Client: Which surface does my binder cover? The target is a sigma-70 family RNA polymerase sigma factor from Stenotrophomonas.

Target: MNVIWSKSVSANRTFFDEVTDVIRLVLSSADVAHADALAVSRQVCRRIKSQFGGSTIYLPTNRSKAGGHASKLGMELLDLVEDELSHQLRQAALLDDLELAAATEDVRQELLARCCSLCIYVPSGQRDAALARALQAHSHLQNNKSRSEIATMLNVSTQAVCKMIRRAEKHLQATNKLKDGEHHKECQV

Starting binder, a 66-residue minibinder: SKELEEFQVENFRQVISNMYEDGQVDDEESAKDFIRKFLDAMDELTEEQKKRLFKRMLEVAKEIMQ

The two are predicted to dock like this:
Amino acid sequence: MNVIWSKSVSANRTFFDEVTDVIRLVLSSADVAHADALAVSRQVCRRIKSQFGGSTIYLPTNRSKAGGHASKLGMELLDLVEDELSHQLRQAALLDDLELAAATEDVRQELLARCCSLCIYVPSGQRDAALARALQAHSHLQNNKSRSEIATMLNVSTQAVCKMIRRAEKHLQATNKLKDGEHHKECQV
Amino acid sequence: SKELEEFQVENFRQVISNMYEDGQVDDEESAKDFIRKFLDAMDELTEEQKKRLFKRMLEVAKEIMQ
């Protein structure tokens, strides 16, 4: 069984978590401090999101096709990771040239090994922004603003406000359900 | 094989969940469109396997979207 997508919290784990874990693993082996590895990984993931956000990418194995080629988009993704990682490592002067080349190759190979035969989804960041706006709409509703007033305040349709409020309530229920059991935050439902 | 089908359902569950949370899939028709794309990329599956998986993946997508 392939466990690259964690079994414990699959809905919250993204491809960026996998990239971060791989970079952290490889850079730890090269004696790079944890904080530096995380800073590098953040920049690599920002670049991935910028170029591939919202995309699904399939990395087939040799067994899945005659010729055994990874998809063009999959190879472009791995090339971008390698290029951005190399740039960030060089800019931070964390490794000499030989160590840098080895680390970038190790990250590429580990990502390929983990992602082979998988369809991956690269988050756009749209969820976080949309959730933030939905929670804002919900907060206004709790402060006795009408849905029409909220629509004006956020420059959206009233129908959009209704969708935003339902999204916020679903998120708050999921958060409350996960934290239910006597250790609730003050803001429970 | 059965093991391959279970692996693909697990991969699909993670992908569709992330897409739904990101707002890329939000109704049954868009889920069906994505399922077709997902399965078309998988040359190792027979047409019979793809038909079985389509039904399973649609049920997974419906559970996630409710």
């Amino acid at each position: 069984m392939n466990v690259i997508w964690s079994k414990s919290v699959s809905a919250n784990r993204t491809f960026f978590d996998e990239v971060t874990d791989v970079i952290r693993l490889v850079l730890s082996s090269a004696d790079v401090a944890h904080a530096d590895a995380l800073a590098v990984s953040r920049q690599v993931c920002r670049r991935i999101k910028s170029q591939f956000g919202g995309s699904t990418i399939y990395l087939p194995t040799n067994r899945s096709k005659a010729g055994g080629h990874a998809s063009k988009l999959g190879m472009e993704l791995l090339d971008l990771v390698e290029d951005e990682l190399s740039h960030q490592l060089r800019q931070a002067a964390l490794l000499d040239d030989l160590e840098l080349a080895a680390a970038t190759e190790d990250v590429r190979q580990e990502l390929l090994a983990r992602c082979c035969s998988l369809c991956i989804y690269v988050p756009s960041g749209q969820r976080d922004a949309a959730l933030a706006r939905a929670l804002q709409a919900h907060s206004h509703l709790q402060n006795n603003k009408s849905r029409s007033e909220i629509a004006t305040m956020l420059n959206v349709s009233t129908q959009a406000v209704c969708k935003m409020i339902r999204r916020a309530e679903k998120h708050l229920q999921a958060t409350n359900k996960l934290k239910d059991g006597e250790h609730h935050k003050e803001c429970q439902v | 094989s059965k093991e391959l089908e279970e692996f693909q359902v697990e991969n699909f569950r993670q992908v569709i969940s992330n897409m739904y949370e990101d707002g890329q899939v939000d109704d049954e028709e868009s889920a069906k469109d994505f399922i077709r794309k997902f399965l078309d990329a998988m040359d190792e599956l027979t047409e019979e396997q793809k038909k079985r998986l389509f039904k399973r993946m649609l049920e997974v997508a419906k559970e996630i979207m409710q």

Consultant: It covers the target's strand residues Thr56 and Leu118 to Tyr121, plus the loops around Arg13 and Ser124. Its first helix makes most of the contacts, helped by the second. All structures here are computed, and every effect comes from a model's rating of the interface, not from measurement.

Client: What does Gln14Phe do in the binder's first helix?

Consultant: The predicted effect is negative. Gln14 only grazes target Trp5, while the phenylalanine rests against target Val9. That added nonpolar contact doesn't explain the loss. The starting design remains the current lead.

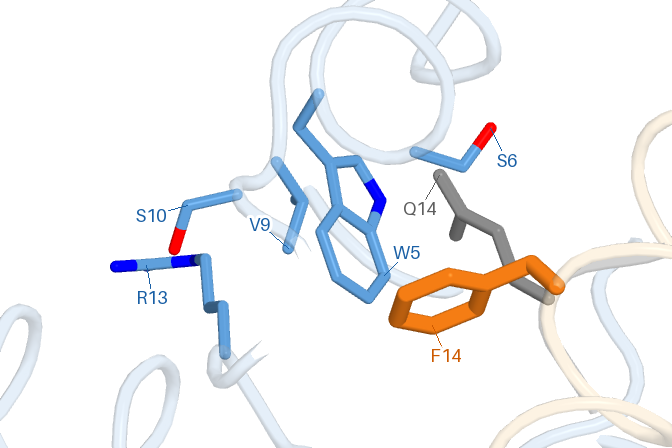
Gln14Phe near target Trp5 and Val9, with the old side chain gray, the new one orange and target residues blue. Each close-up shows one of several predicted models, with close polar atoms joined by dashes; the text follows the consensus of the predictions, so the two can differ.

Client: And Glu10Phe, one turn earlier?

Consultant: The calculation sees no real difference. Glu10 has no consistent partner, whereas the ring lies against target Lys7, and binder Glu21 gains a backbone hydrogen bond with target Arg127. The mutation is not kept.

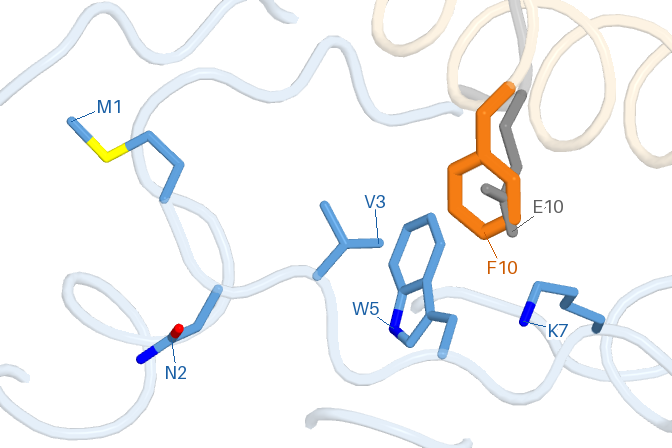
Glu10Phe beside target Trp5 and Lys7.

Client: What about Glu21Asn, near that helix's end?

Consultant: That is a predicted gain, and the mutant becomes the current lead. It swaps a negative charge for a shorter, neutral amide. Both residues merely brush target Arg127, so the contacts offer no reason.

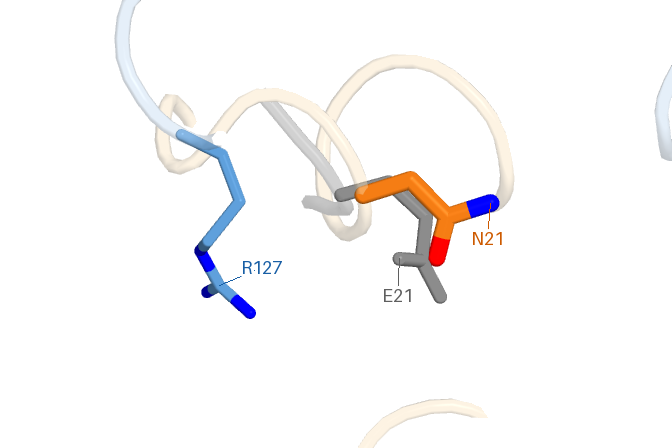
Glu21Asn beside target Arg127.

Client: How does Asn11Asp fare with Ala41Arg, in the second helix?

Consultant: The pair underperforms the current lead in silico. Like Asn11, the aspartate touches target Leu118 and hydrogen-bonds to the Cys119 backbone. Ala41 hardly reaches target Tyr58, while the arginine hydrogen-bonds to target Thr56. The binder also shifts position. Either new charge could be responsible.

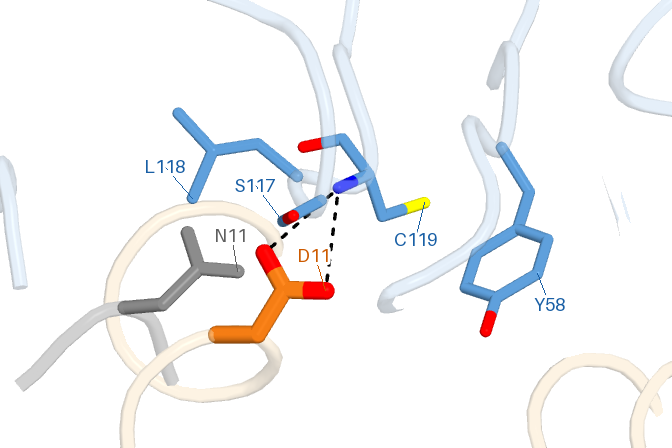
Asn11Asp near target Leu118 and Cys119.

Client: What if Phe7, early in the first helix, gains a hydroxyl as Phe7Tyr?

Consultant: It is disfavored by the calculation. Either ring sits against target Leu118, though binder Met42 loses contact with target Tyr58. Perhaps a polar hydroxyl suits this nonpolar contact poorly.

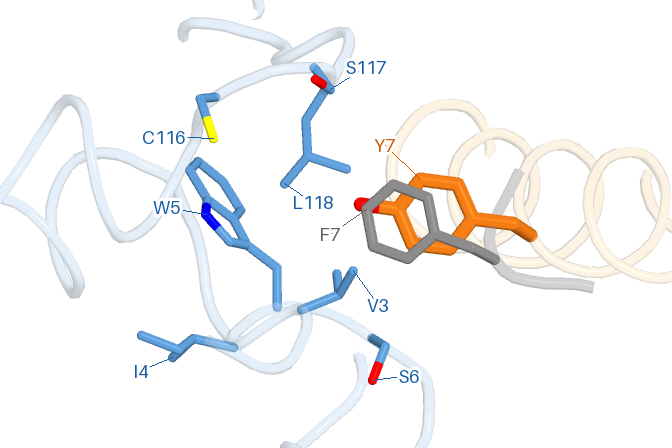
Phe7Tyr beside target Ser117 and Leu118.

Client: And Asn11Asp with Glu44Ser, in the loop after the second helix?

Consultant: That brings a large predicted loss. In the current lead, Asn11 hydrogen-bonds to the target's Cys119 backbone and Glu44 to target Tyr58. The mutant has no reliable placement, so I can't describe new contacts or divide the blame.

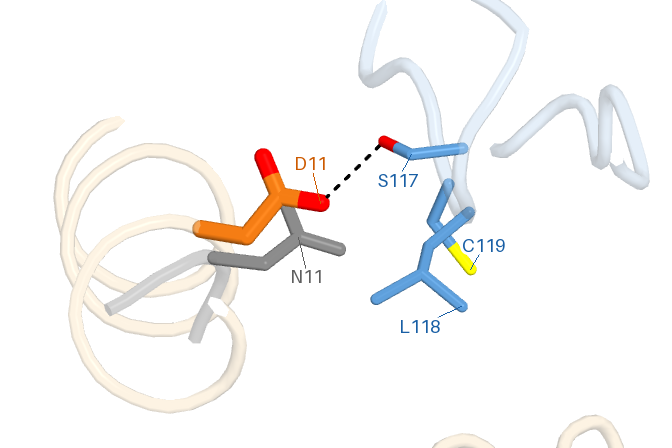
Asn11Asp with target Ser117, Leu118 and Cys119.

Client: How about two loop mutations, Val25Ile and Met42Pro?

Consultant: This mutant is superior by the score and takes over as the current lead. Neither residue at 25 holds a target contact. Proline largely gives up methionine's contact with target Tyr58, and binder Ala41 settles against that ring instead. Proline may stiffen the loop, but neither mutation can be credited alone.

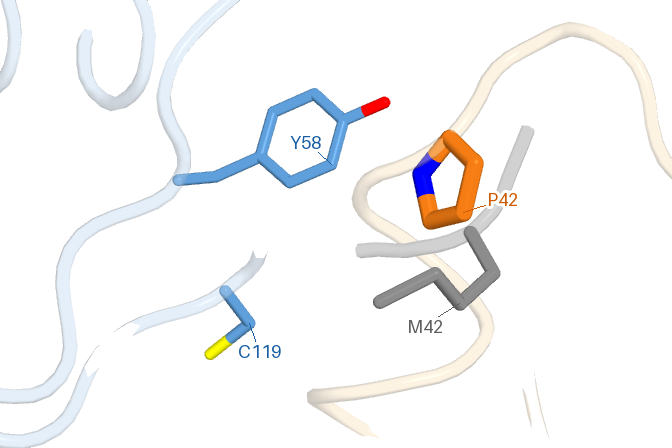
Met42Pro near target Tyr58 and Cys119.

Client: What happens with Met19Gly, in the first helix?

Consultant: The predicted effect is strongly negative. Met19 lies across target Thr56 and Tyr121, while glycine scarcely reaches Tyr121. Binder Gln24 and Phe34 make new contacts with that tyrosine, apparently without compensating. Glycine probably leaves a hollow and may also loosen the helix.

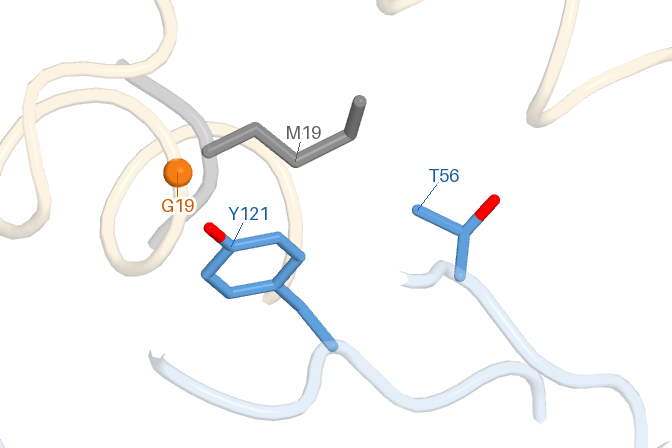
Met19Gly with target Thr56 and Tyr121.

Client: Suppose Gln14Phe comes with Thr46Ser, in a binder loop?

Consultant: The combination is inferior by the score. Gln14 now just skims target Arg13, and the phenylalanine leans on target Trp5. Position 46 has no lasting contact either way. The earlier single mutant makes Phe14 the likelier cause.

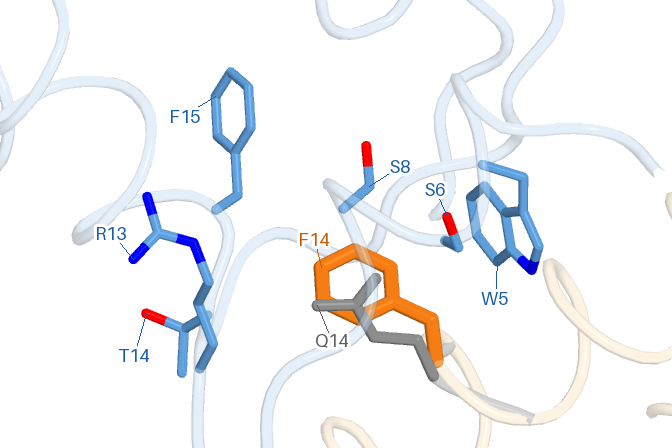
Gln14Phe near target Trp5 and Arg13.

Client: What does Asn18Ser do, further along that helix?

Consultant: It is about neutral in silico and is not kept. Asn18 hydrogen-bonds to the target's Arg13 backbone and touches Thr14 and Tyr121. The shorter serine retains only Tyr121, which suggests the contacts with that target loop are dispensable.

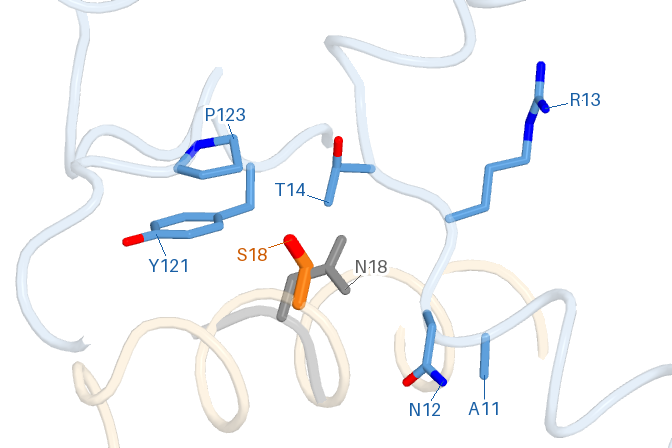
Asn18Ser with target Arg13, Thr14 and Tyr121.

Client: And Gln14Met with Gln24Lys, in the loop between the first two helices?

Consultant: The pair outperforms the current lead in silico and replaces it. Methionine trades a faint contact with target Arg13 for packing against Trp5. Lysine stays against target Tyr121 but swaps glutamine's hydrogen bond to Gln126 for one to the Gly54 backbone, a good match for an amino group. Either could help, though Phe14 shows that reaching Trp5 guarantees nothing.

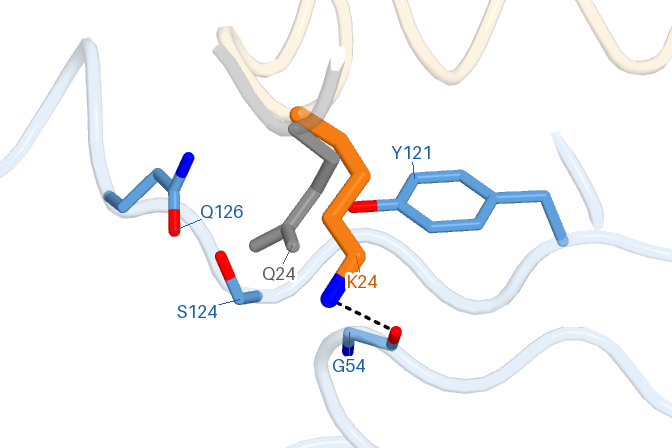
Gln24Lys with target Gly54, Tyr121 and Gln126.

Client: What comes of Asn11Val with Pro42Phe?

Consultant: The calculation disfavors it heavily. Valine keeps target Leu118 but loses Cys119, having no polar side chain to bond with its backbone. Binder Val15 also parts from target Ile120. Phe42 lies against target Tyr58, which proline barely reaches. I suspect the lost hydrogen bond, but this pair can't isolate it.

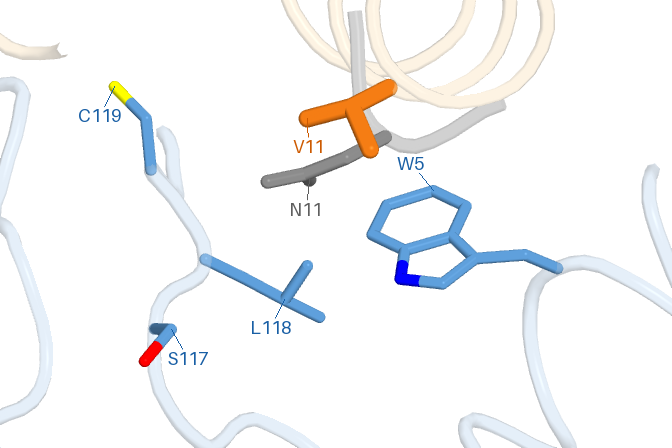
Asn11Val near target Leu118 and Cys119.

Client: And Asn11Leu alone?

Consultant: It is far inferior by the score. Leucine is close to asparagine in size and touches target Trp5 and Leu118, but the Cys119 hydrogen bond is gone. The binder shifts, with its Val15 leaving target Cys119 and Ile120. The amide seems to help align the helix on that strand.

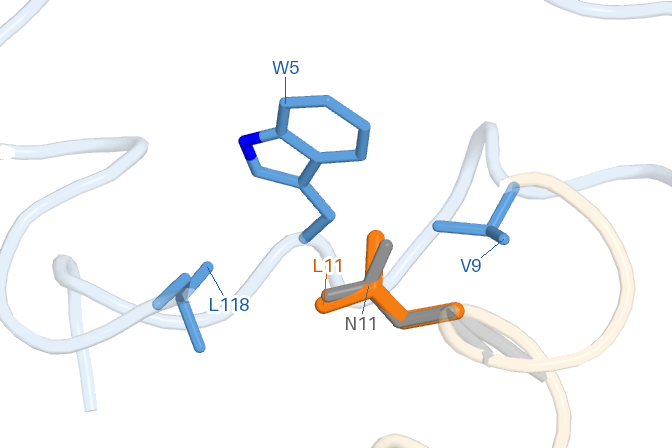
Asn11Leu with target Trp5, Val9 and Leu118, the old binder laid onto the new pose.

Client: What about Met19Val?

Consultant: A large loss is predicted. Valine still meets target Tyr121 but no longer Thr56. Binder Val15 loses target Ile120, and binder Lys24 its bond to target Gly54. Together with the glycine result, this suggests the position needs enough length to span both partners.

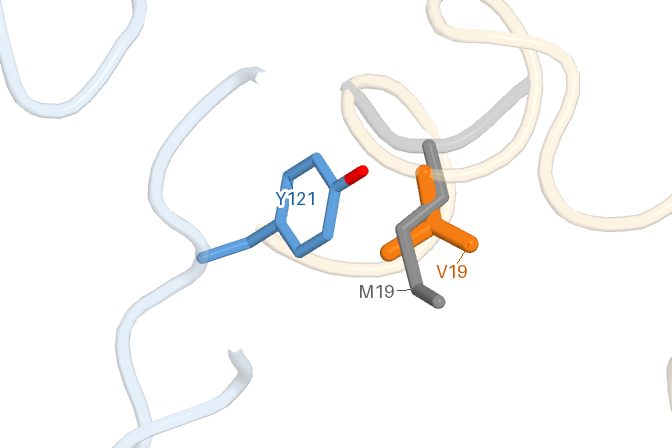
Met19Val beside target Tyr121, the old binder laid onto the new pose.

Client: How does Glu10Leu do with Asn11Met?

Consultant: It underperforms by a wide margin in silico. Glu10 only grazes target Ser6, while leucine reaches target Val9. Met11 keeps target Leu118 but loses Cys119, and the binder's backbone hydrogen bonds with target Gln126 and Arg127 disappear. That fits the other nonpolar residues at 11, although Leu10 may contribute.

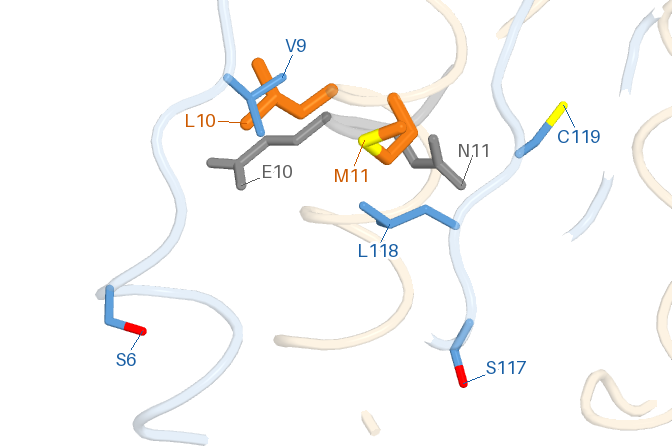
Asn11Met and Glu10Leu near target Ser6, Val9, Leu118 and Cys119.

Client: And Asp22Gln, at the end of the first helix?

Consultant: Here the predicted effect is sharply negative. Asp22 nestles against target Pro123 and hydrogen-bonds to Tyr121, Ser124 and the backbone of Ser124, Gly125 and Arg127. With glutamine, the model can't place the binder with confidence. A short carboxylate probably fits this cluster of donors in a way a longer, neutral amide cannot.

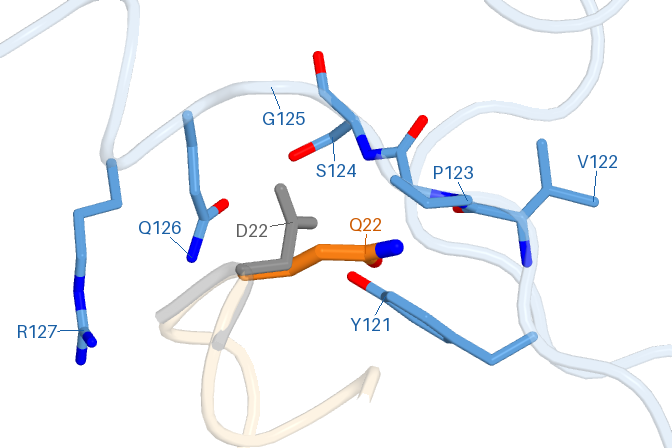
Asp22Gln by target Tyr121 to Arg127, the mutant laid onto the earlier design's pose.

Client: What does Ala41Met do?

Consultant: The score is essentially unchanged, and it is not kept. Alanine is now only lightly in contact with target Tyr58, while methionine extends to target Cys119. There seems to be room here, but little reward for filling it.

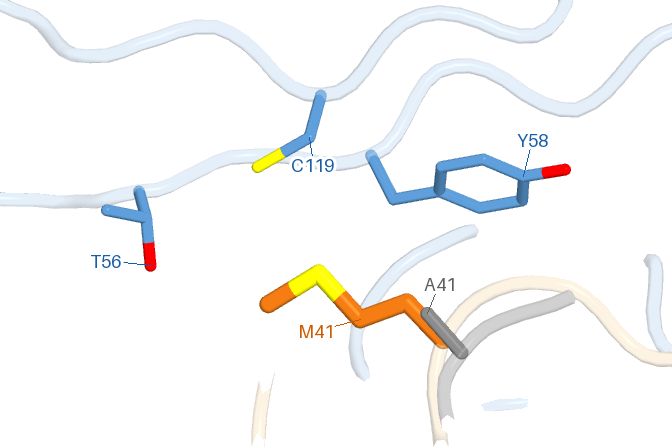
Ala41Met near target Thr56, Tyr58 and Cys119.

Client: And Asn11Tyr?

Consultant: That is a predicted loss. Tyrosine preserves the contacts with target Leu118 and Cys119, including the backbone hydrogen bond. However, the binder moves, pulling its Val15 off target Cys119 and Ile120 and its Asp22 off target Pro123. The bond apparently needs to come from a compact residue.

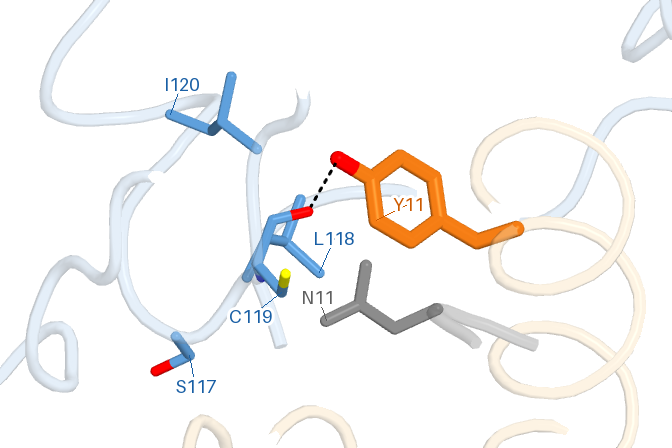
Asn11Tyr with target Leu118, Cys119 and Ile120.

Client: Which design is best overall?

Consultant: The current lead, carrying Gln14Met, Glu21Asn, Gln24Lys, Val25Ile and Met42Pro. It is far superior to the start by the score, and its interface is confidently modelled. Its Asn21 now hydrogen-bonds to the target's Ala11 backbone.

Final binder: SKELEEFQVENFRMVISNMYNDGKIDDEESAKDFIRKFLDAPDELTEEQKKRLFKRMLEVAKEIMQ

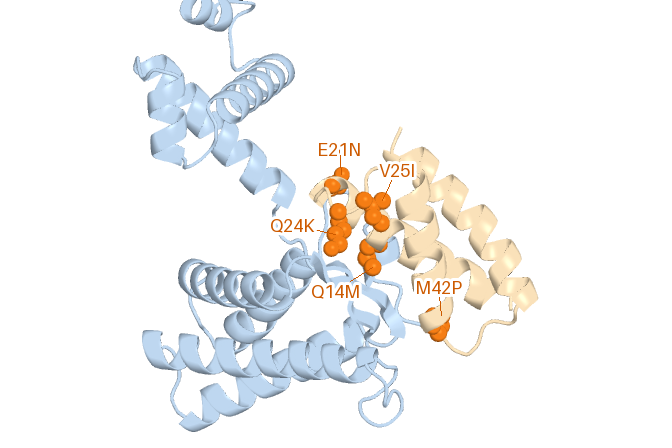
The final complex, with the target pale blue, the binder pale orange and side chains that differ from the start as orange spheres.

Client: So what does this target want from a binder?

Consultant: The predictions favor three anchors on the binder's first helix. Position 11 wants asparagine, a compact, neutral partner for the target's Cys119 backbone. Position 19 wants a long nonpolar side chain, methionine here, spanning target Thr56 and Tyr121. Position 22 wants aspartate for the target's Tyr121 and Ser124 loop.

Around them, the calculation prefers phenylalanine to tyrosine at 7, against target Leu118, and asparagine to glutamate at 21. It favors Met14 with Lys24 and Ile25 with Pro42, though only as pairs. Binder Val15, Phe34 and Phe38 add nonpolar packing but are never varied, and positions 10, 18 and 41 each tolerate a substitution.

The predictions argue against nonpolar or bulky residues at 11, and probably aspartate there too. They also disfavor shortening Met19, glutamine at 22 and phenylalanine at 14. Extra nonpolar contact at the edges brings no dependable predicted gain, so preserving the anchors comes first.